One arginine on a helix of the target, an HU family DNA-binding protein from an unclassified Rhodanobacter, stood out in this site: both acidic and aromatic side chains of the starting antibody Fv converged on it.

Target sequence: MDKQELIKAVQKVTGYNHEDVRRIASCVFDVVAEALAAGDAVTIRNFGQFTVREVSGRTTKDIGTGRLRWNTDSIVPVFRPSKPFKLLVREGWGTVKGRAGA

Starting Fv: VH: EVQLQQSGTVLARPGASVKMSCKASGYTFTDYGIHWVKQRPGQGLEWIGTIDTYYGTASYNQKFKGKAKLTAVTSASTAYMEVSSLTNEDSAVYYCTRDDDDLGFALDYWGQGTSVTVSS VL: DVLMTQTPLSLPVSLGDQASISCRSSQSLPSYYNIYTFEWYLQKPGQSPKLLIYKASKLFSGVPDRFSGSGSGTDFTLKISRVEAEDLGVYYCFQNQKGYTFGGGTKLEIK

Modelled complex:
Amino acid sequence: MDKQELIKAVQKVTGYNHEDVRRIASCVFDVVAEALAAGDAVTIRNFGQFTVREVSGRTTKDIGTGRLRWNTDSIVPVFRPSKPFKLLVREGWGTVKGRAGA
Amino acid sequence: EVQLQQSGTVLARPGASVKMSCKASGYTFTDYGIHWVKQRPGQGLEWIGTIDTYYGTASYNQKFKGKAKLTAVTSASTAYMEVSSLTNEDSAVYYCTRDDDDLGFALDYWGQGTSVTVSS
Amino acid sequence: DVLMTQTPLSLPVSLGDQASISCRSSQSLPSYYNIYTFEWYLQKPGQSPKLLIYKASKLFSGVPDRFSGSGSGTDFTLKISRVEAEDLGVYYCFQNQKGYTFGGGTKLEIK
Repeated sequence: MDKQELIKAVQKVTGYNHEDVRRIASCVFDVVAEALAAGDAVTIRNFGQFTVREVSGRTTKDIGTGRLRWNTDSIVPVFRPSKPFKLLVREGWGTVKGRAGA
Repeated sequence: EVQLQQSGTVLARPGASVKMSCKASGYTFTDYGIHWVKQRPGQGLEWIGTIDTYYGTASYNQKFKGKAKLTAVTSASTAYMEVSSLTNEDSAVYYCTRDDDDLGFALDYWGQGTSVTVSS
Repeated sequence: DVLMTQTPLSLPVSLGDQASISCRSSQSLPSYYNIYTFEWYLQKPGQSPKLLIYKASKLFSGVPDRFSGSGSGTDFTLKISRVEAEDLGVYYCFQNQKGYTFGGGTKLEIK
């Protein structure tokens, strides 16, 4: 399922105008992205948190001076699922595997 | 490669109608909207309307309601615009272009244009 | 309805010059976290328009980095740090936040 299929699924569930759903859904992802870029987290109760993780810099030796230098730290966007969301997914897979085993 | 191929030049008389086509290739037609833009000789760009290629529903600039009609045939990956009750003021190049929601609905690829000339 | 006013109407330059084109909207365009649905297009003589800048400041694929876009609210600017012959043509701003509106165009031409 890609982004366009997700939008179409949301439209089918809600029954709203497809272009409006397309604009709203795209805007949700843009707001999350820009919020993280601005240093804000986005928390959705019972679903998870969009946040950033810092990757530690490495020390390297400057060839010209022999002095140690810090490399620039990296900021990586991450999603941390909530406990209720993890349980929902695990329970759904119980049914999927049960069908295959039965 | 994304391409929008438009139908050829039209010479028409006042009062007639013209229906032009815009055939999309190189992408999933129903994932992007199609917009139509008018440009009179030596003039700027004017937005006409857009069509939702998944459902076939159109929205129009108020100026073009009743003048332009937008449709799409999903199985042919083709959008159409019909301009009715032609006058000299409808003589223009008409572009189709697609919007891309990853680009803030920017018009990222354009057809080559269809020239319409209305003469008595 | 949102009107887009471009200045200047014509901008004569020498190759290698810096160029600056302004676009002003009649209403403030909403922004949060710098999310704009605002673009710049170039139309070369005899050609279709081509996208240059989207979301006010982001370069479209294949557009050289001598182009830059900035602005917010009512005032938006396109800059070319060093004009080349391939940059000549008519530039249009476009907003799609409140309806769909092109600016009147700015012709970039050689002195």

Residues are numbered sequentially along each chain, not by an antibody scheme. Nothing was measured experimentally; all structures and binding effects were computed predictions.

That arginine, R22, formed salt bridges with heavy-chain D99 and D101 and lay against heavy-chain F105, all in CDR-H3. The other heavy-chain loops covered target Q4, K8, Q11, H18 and E19, while the light chain met target R23 and the acidic stretch from D30 to D40. Each mutant was made from the current lead, initially this Fv.

## Mutant 1: heavy-chain 99 and 105

Heavy-chain D99→Q with F105→L ranked far worse than the starting design. D99 had paired with target R22, and the F105 ring had rested on target R22, R23 and S26. The mutant could not be placed reliably, so its contacts were unknown. Losing both a charge and a broad ring beside the arginines was a plausible cause, but the two effects could not be separated.

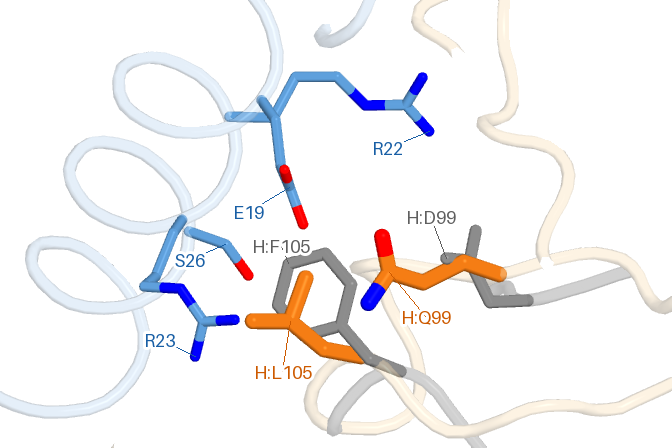
Heavy-chain D99→Q and F105→L, with old side chains in gray, new ones in orange, and target E19, R22, R23 and S26 in blue. Each close-up shows one of several predicted models, with close polar atoms joined by dashes; the text follows the consensus of the predictions, so the two can differ.

## Mutant 2: heavy-chain 101 and 102

Together, heavy-chain D101→K and D102→S were predicted to weaken binding greatly. Both aspartates had formed salt bridges with target K3, and D101 had also engaged R22, Q4 and S26. No dependable pose emerged, but removing the acids and offering a lysine to this basic patch probably replaced attraction with repulsion.

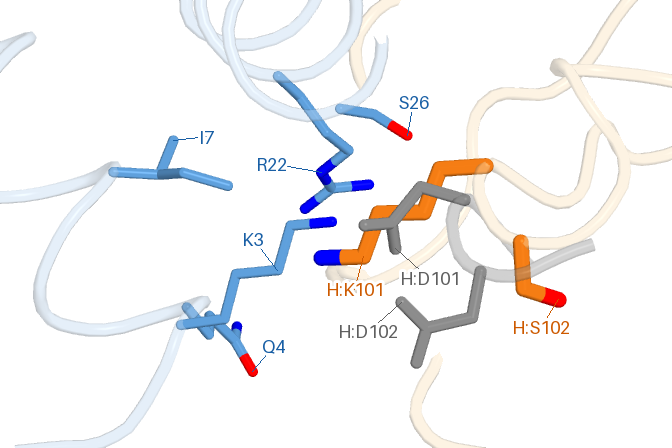
Heavy-chain D101→K and D102→S with target K3, Q4, I7, R22 and S26.

## Mutant 3: heavy-chain 52 and light-chain 33

The combination of heavy-chain D52→M and light-chain Y33→D scored below the current lead. D52 had hydrogen-bonded to target H18 and the E19 backbone, while Y33 had lain across target E34, A35, A38 and D40. The new arrangement was uncertain. Methionine is a poor hydrogen-bond partner and aspartate could be repelled by that acidic stretch, so either mutation might have been responsible.

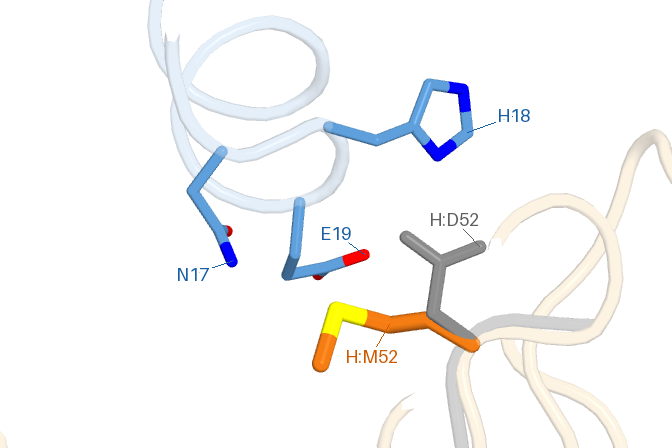
Heavy-chain D52→M, overlaid on the earlier design's pose, with target N17, H18 and E19.

## Mutant 4: heavy-chain 31 and 101

With heavy-chain D31→E and D101→Y, the Fv was expected to be a much weaker binder. D31 had touched target Q4 and paired with K8, and D101 had bridged target K3 and R22. Glutamate keeps its predecessor's charge whereas tyrosine does not, which cast suspicion on position 101, although there was no trustworthy pose to support that reading.

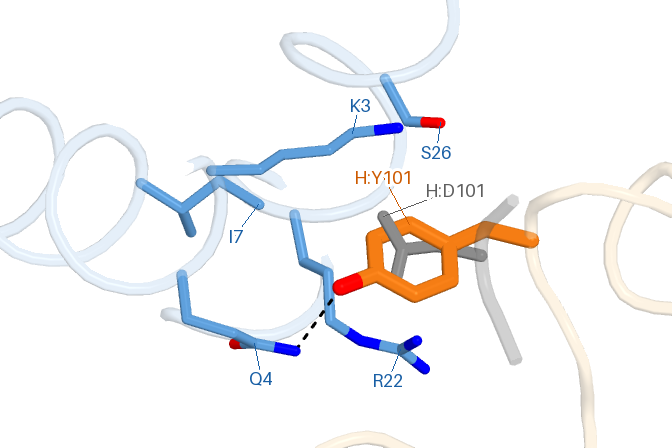
Heavy-chain D101→Y among target K3, Q4, I7, R22 and S26.

## Mutant 5: heavy-chain 31

Heavy-chain D31→G alone ranked worse. Glycine gave up the salt bridge to target K8 and the packing against Q4, making a backbone hydrogen bond to R22 instead. Hydrogen bonds from heavy-chain T30 to target K8 and heavy-chain D101 to target Q4 also disappeared, suggesting that the aspartate helped seat its neighbours.

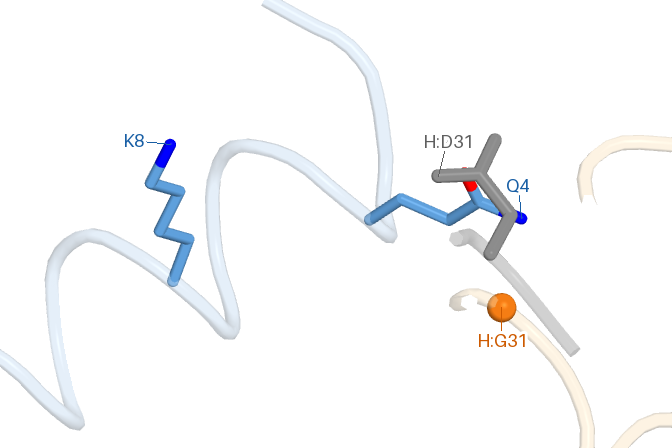
Heavy-chain D31→G beside target Q4 and K8.

## Mutant 6: light-chain 35

Light-chain I35→L scored above the starting design and became the current lead. Isoleucine had touched target D30, V31 and E34; leucine kept only D30 and E34. Moving the side-chain branch away from the backbone may have eased the fit, but the contacts did not explain the gain.

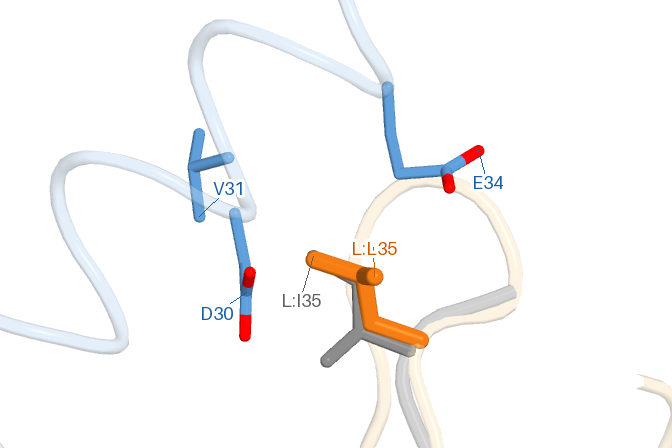
Light-chain I35→L against target D30, V31 and E34.

## Mutant 7: light-chain 37

Adding light-chain T37→F was predicted to strengthen binding, and it was carried forward with L35. Threonine had made no consistent contact, whereas phenylalanine reached target C27. Light-chain N96 also gained a hydrogen bond to target R23. The larger ring probably covered a nonpolar spot that threonine had left exposed.

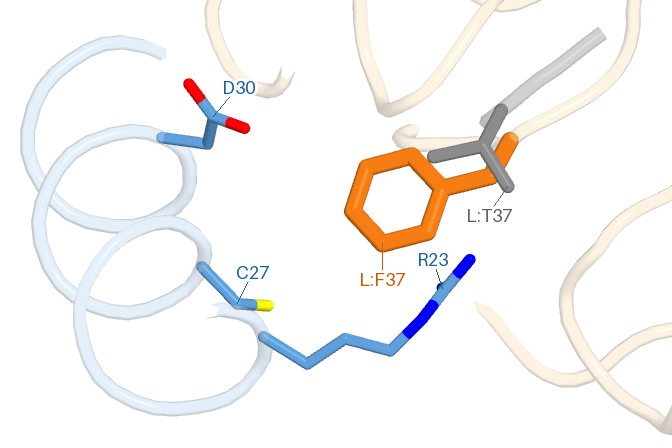
Light-chain T37→F with target R23, C27 and D30.

## Mutant 8: heavy-chain 33 and 55

Heavy-chain G33→R and Y55→R ranked about level with the current lead and were not kept. Where glycine had only grazed target R22, R33 formed a salt bridge with E19 but sat near the positive charges of R22 and R23. R55 stayed against target H18 and lost tyrosine's hydrogen bond and packing with Q11. The gains and costs may have cancelled.

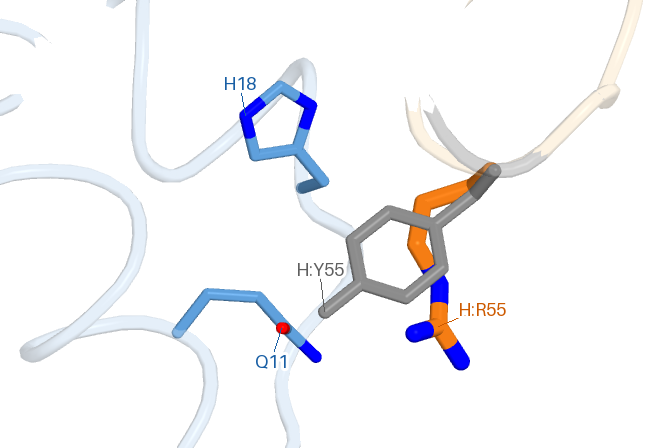
Heavy-chain Y55→R near target Q11 and H18.

## Mutant 9: heavy-chain 55 and light-chain 35

Pairing heavy-chain Y55→L with light-chain L35→Y left predicted binding essentially unchanged, and the current lead stood. L55 retained target H18 but not Q11. Y35 made no lasting contact where leucine had met target D30 and E34, but neighbouring light-chain Y36 settled onto D30 and V31. That rearrangement may have compensated.

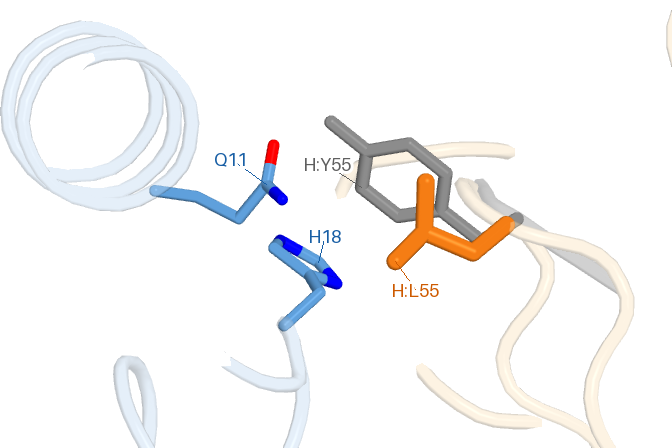
Heavy-chain Y55→L with target Q11 and H18.

## Mutant 10: heavy-chain 105

Heavy-chain F105→D scored far below the current lead. Aspartate formed a salt bridge with target R23, but it lost the ring's packing on R22 and S26 and approached the like-charged E19. Arginines offer flat faces and hydrocarbon stems as well as charge, and covering those surfaces seemed to matter more here than adding an ion pair.

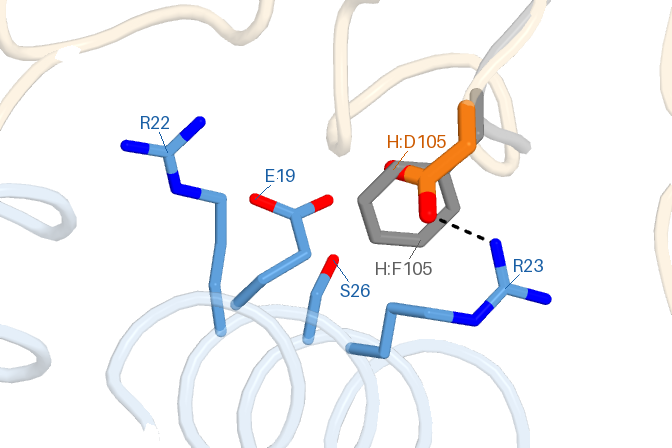
Heavy-chain F105→D among target E19, R22, R23 and S26.

## Mutant 11: heavy-chain 31 and 99

Heavy-chain D31→E combined with D99→Y was expected to hurt binding. E31 still touched target Q4 and made a backbone hydrogen bond to R22, but it lost the K8 salt bridge and lay near acidic D2. Y99 exchanged the salt bridge with target R22 for a hydrogen bond to E19. Either lost charge pair could have accounted for the decline.

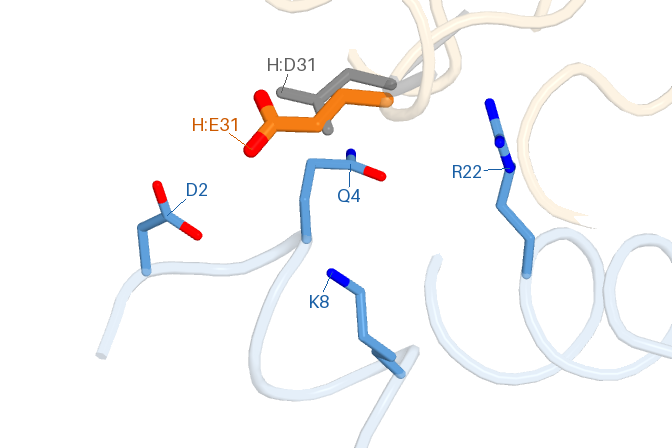
Heavy-chain D31→E with target D2, Q4, K8 and R22.

## Mutant 12: heavy-chain 33 and 55

Heavy-chain G33→T with Y55→T ranked better, and both mutations entered the current lead. In place of glycine's glancing contact, T33 hydrogen-bonded to target E19 and R22. T55 kept target H18 and released Q11, while packing on target S26 passed from heavy-chain F105 to D101. A small neutral hydroxyl plausibly suited the adjacent opposite charges better than arginine had, though neither mutation was tested alone.

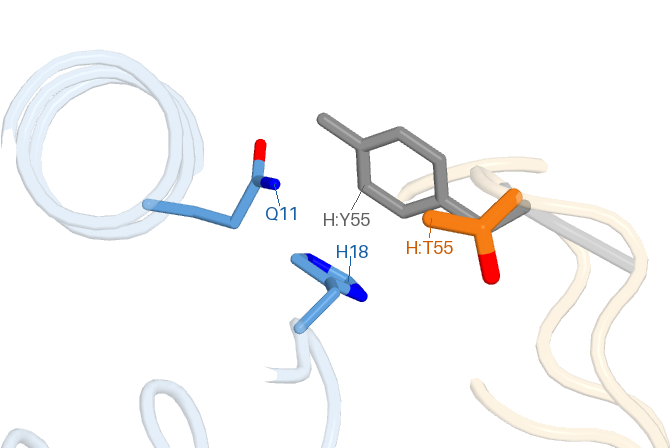
Heavy-chain Y55→T beside target Q11 and H18.

## Mutant 13: heavy-chain 99

On its own, heavy-chain D99→Y was predicted to weaken binding. Tyrosine lay against target E19 and R22 and hydrogen-bonded to E19, but the R22 salt bridge was gone. R22 also lost its hydrogen bond with heavy-chain T33 and its packing with heavy-chain F105. An acid here appeared worthwhile despite the nearby negative charge of E19.

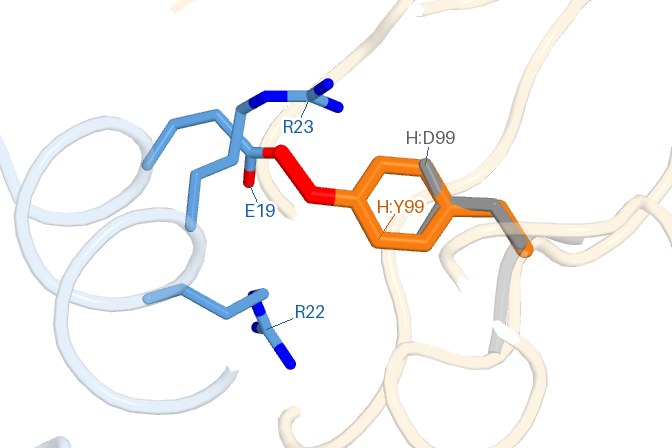
Heavy-chain D99→Y with target E19, R22 and R23.

## Mutant 14: heavy-chain 54

The heavy-chain Y54→G mutant was expected to be a weaker binder. The ring had rested on target K8 and H18, and glycine offered no stable contact in return. Heavy-chain T55 also left H18, and a salt bridge between light-chain K58 and target E34 was lost. The tyrosine may therefore have steadied more than its own patch.

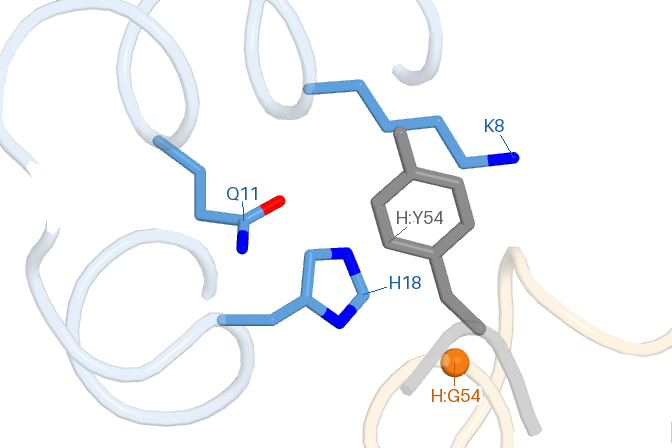
Heavy-chain Y54→G near target K8, Q11 and H18.

## Mutant 15: heavy-chain 32 and 105

Heavy-chain Y32→D together with F105→I ranked far worse than the current lead. Y32 had only brushed target R22, while F105 had covered R22 and R23. The modelled complex was too uncertain to give new contacts. The result fitted a preference for a ring at 105, although a cost from changing Y32 could not be excluded.

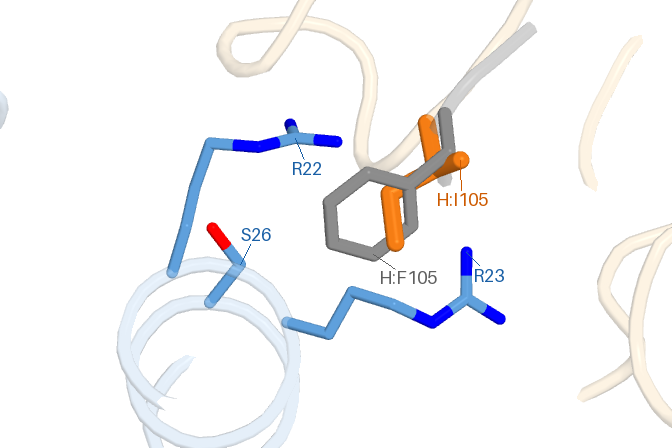
Heavy-chain F105→I with target R22, R23 and S26.

## Mutant 16: light-chain 33

Light-chain Y33→N scored about the same as the current lead and was not adopted. Tyrosine's packing on target E34, A35, A38 and D40 and its hydrogen bond to D40 gave way to a hydrogen bond with the E34 backbone. Light-chain K58 lost its salt bridge to E34, but light-chain Y32 moved onto target V31, E34 and A35, perhaps making up the difference.

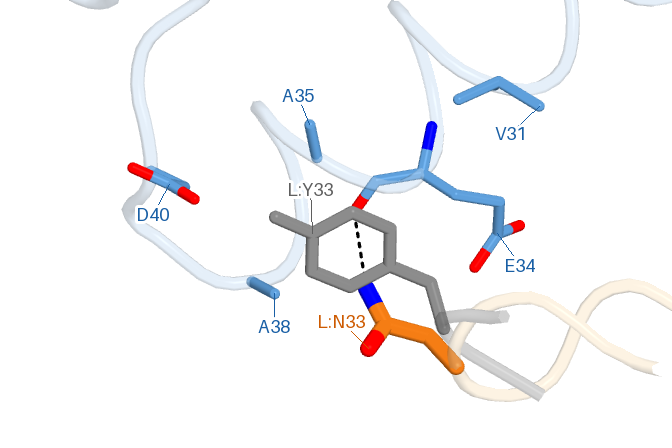
Light-chain Y33→N with target V31, E34, A35, A38 and D40.

## The final design

The best design was mutant 12, carrying light-chain I35→L and T37→F and heavy-chain G33→T and Y55→T. It ranked far better than the start, and its interface was predicted with moderate confidence.

Final Fv: VH: EVQLQQSGTVLARPGASVKMSCKASGYTFTDYTIHWVKQRPGQGLEWIGTIDTYTGTASYNQKFKGKAKLTAVTSASTAYMEVSSLTNEDSAVYYCTRDDDDLGFALDYWGQGTSVTVSS VL: DVLMTQTPLSLPVSLGDQASISCRSSQSLPSYYNLYFFEWYLQKPGQSPKLLIYKASKLFSGVPDRFSGSGSGTDFTLKISRVEAEDLGVYYCFQNQKGYTFGGGTKLEIK

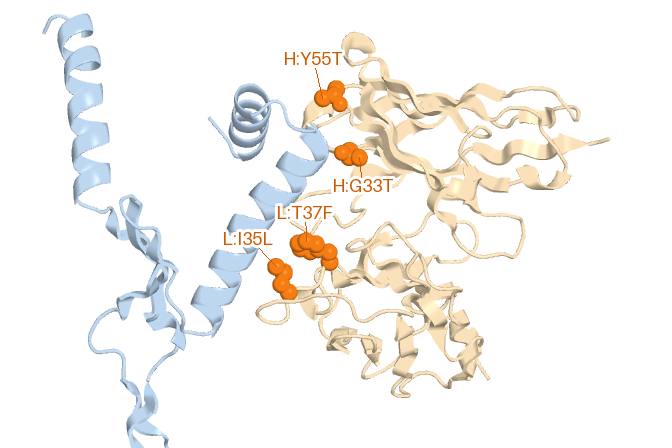
The whole final complex, with the target in pale blue, the binder in pale orange, and side chains that differ from the start as orange spheres.

## What the predictions favored

Around target R22, the predictions favored aspartate at heavy-chain 99 and phenylalanine at 105. Aspartates at heavy-chain 101 and 102, facing target K3, also seemed important, though they were changed only in double mutants. Near target K8 and H18, the preferred residues were heavy-chain D31 and the aromatic Y54.

The predicted gains came with leucine at light-chain 35, a nonpolar ring at light-chain 37 to reach target C27, and the pair of threonines at heavy-chain 33 and 55. Tyrosine appeared dispensable at heavy-chain 55, where every replacement still touched target H18, and at light-chain 33, where neutral asparagine was tolerated.

The changes to avoid, on this computed evidence, were removing the acids that faced target K3, K8 and R22, trimming heavy-chain 31 or 54 to glycine, and giving up the ring at heavy-chain 105, even in exchange for a new salt bridge.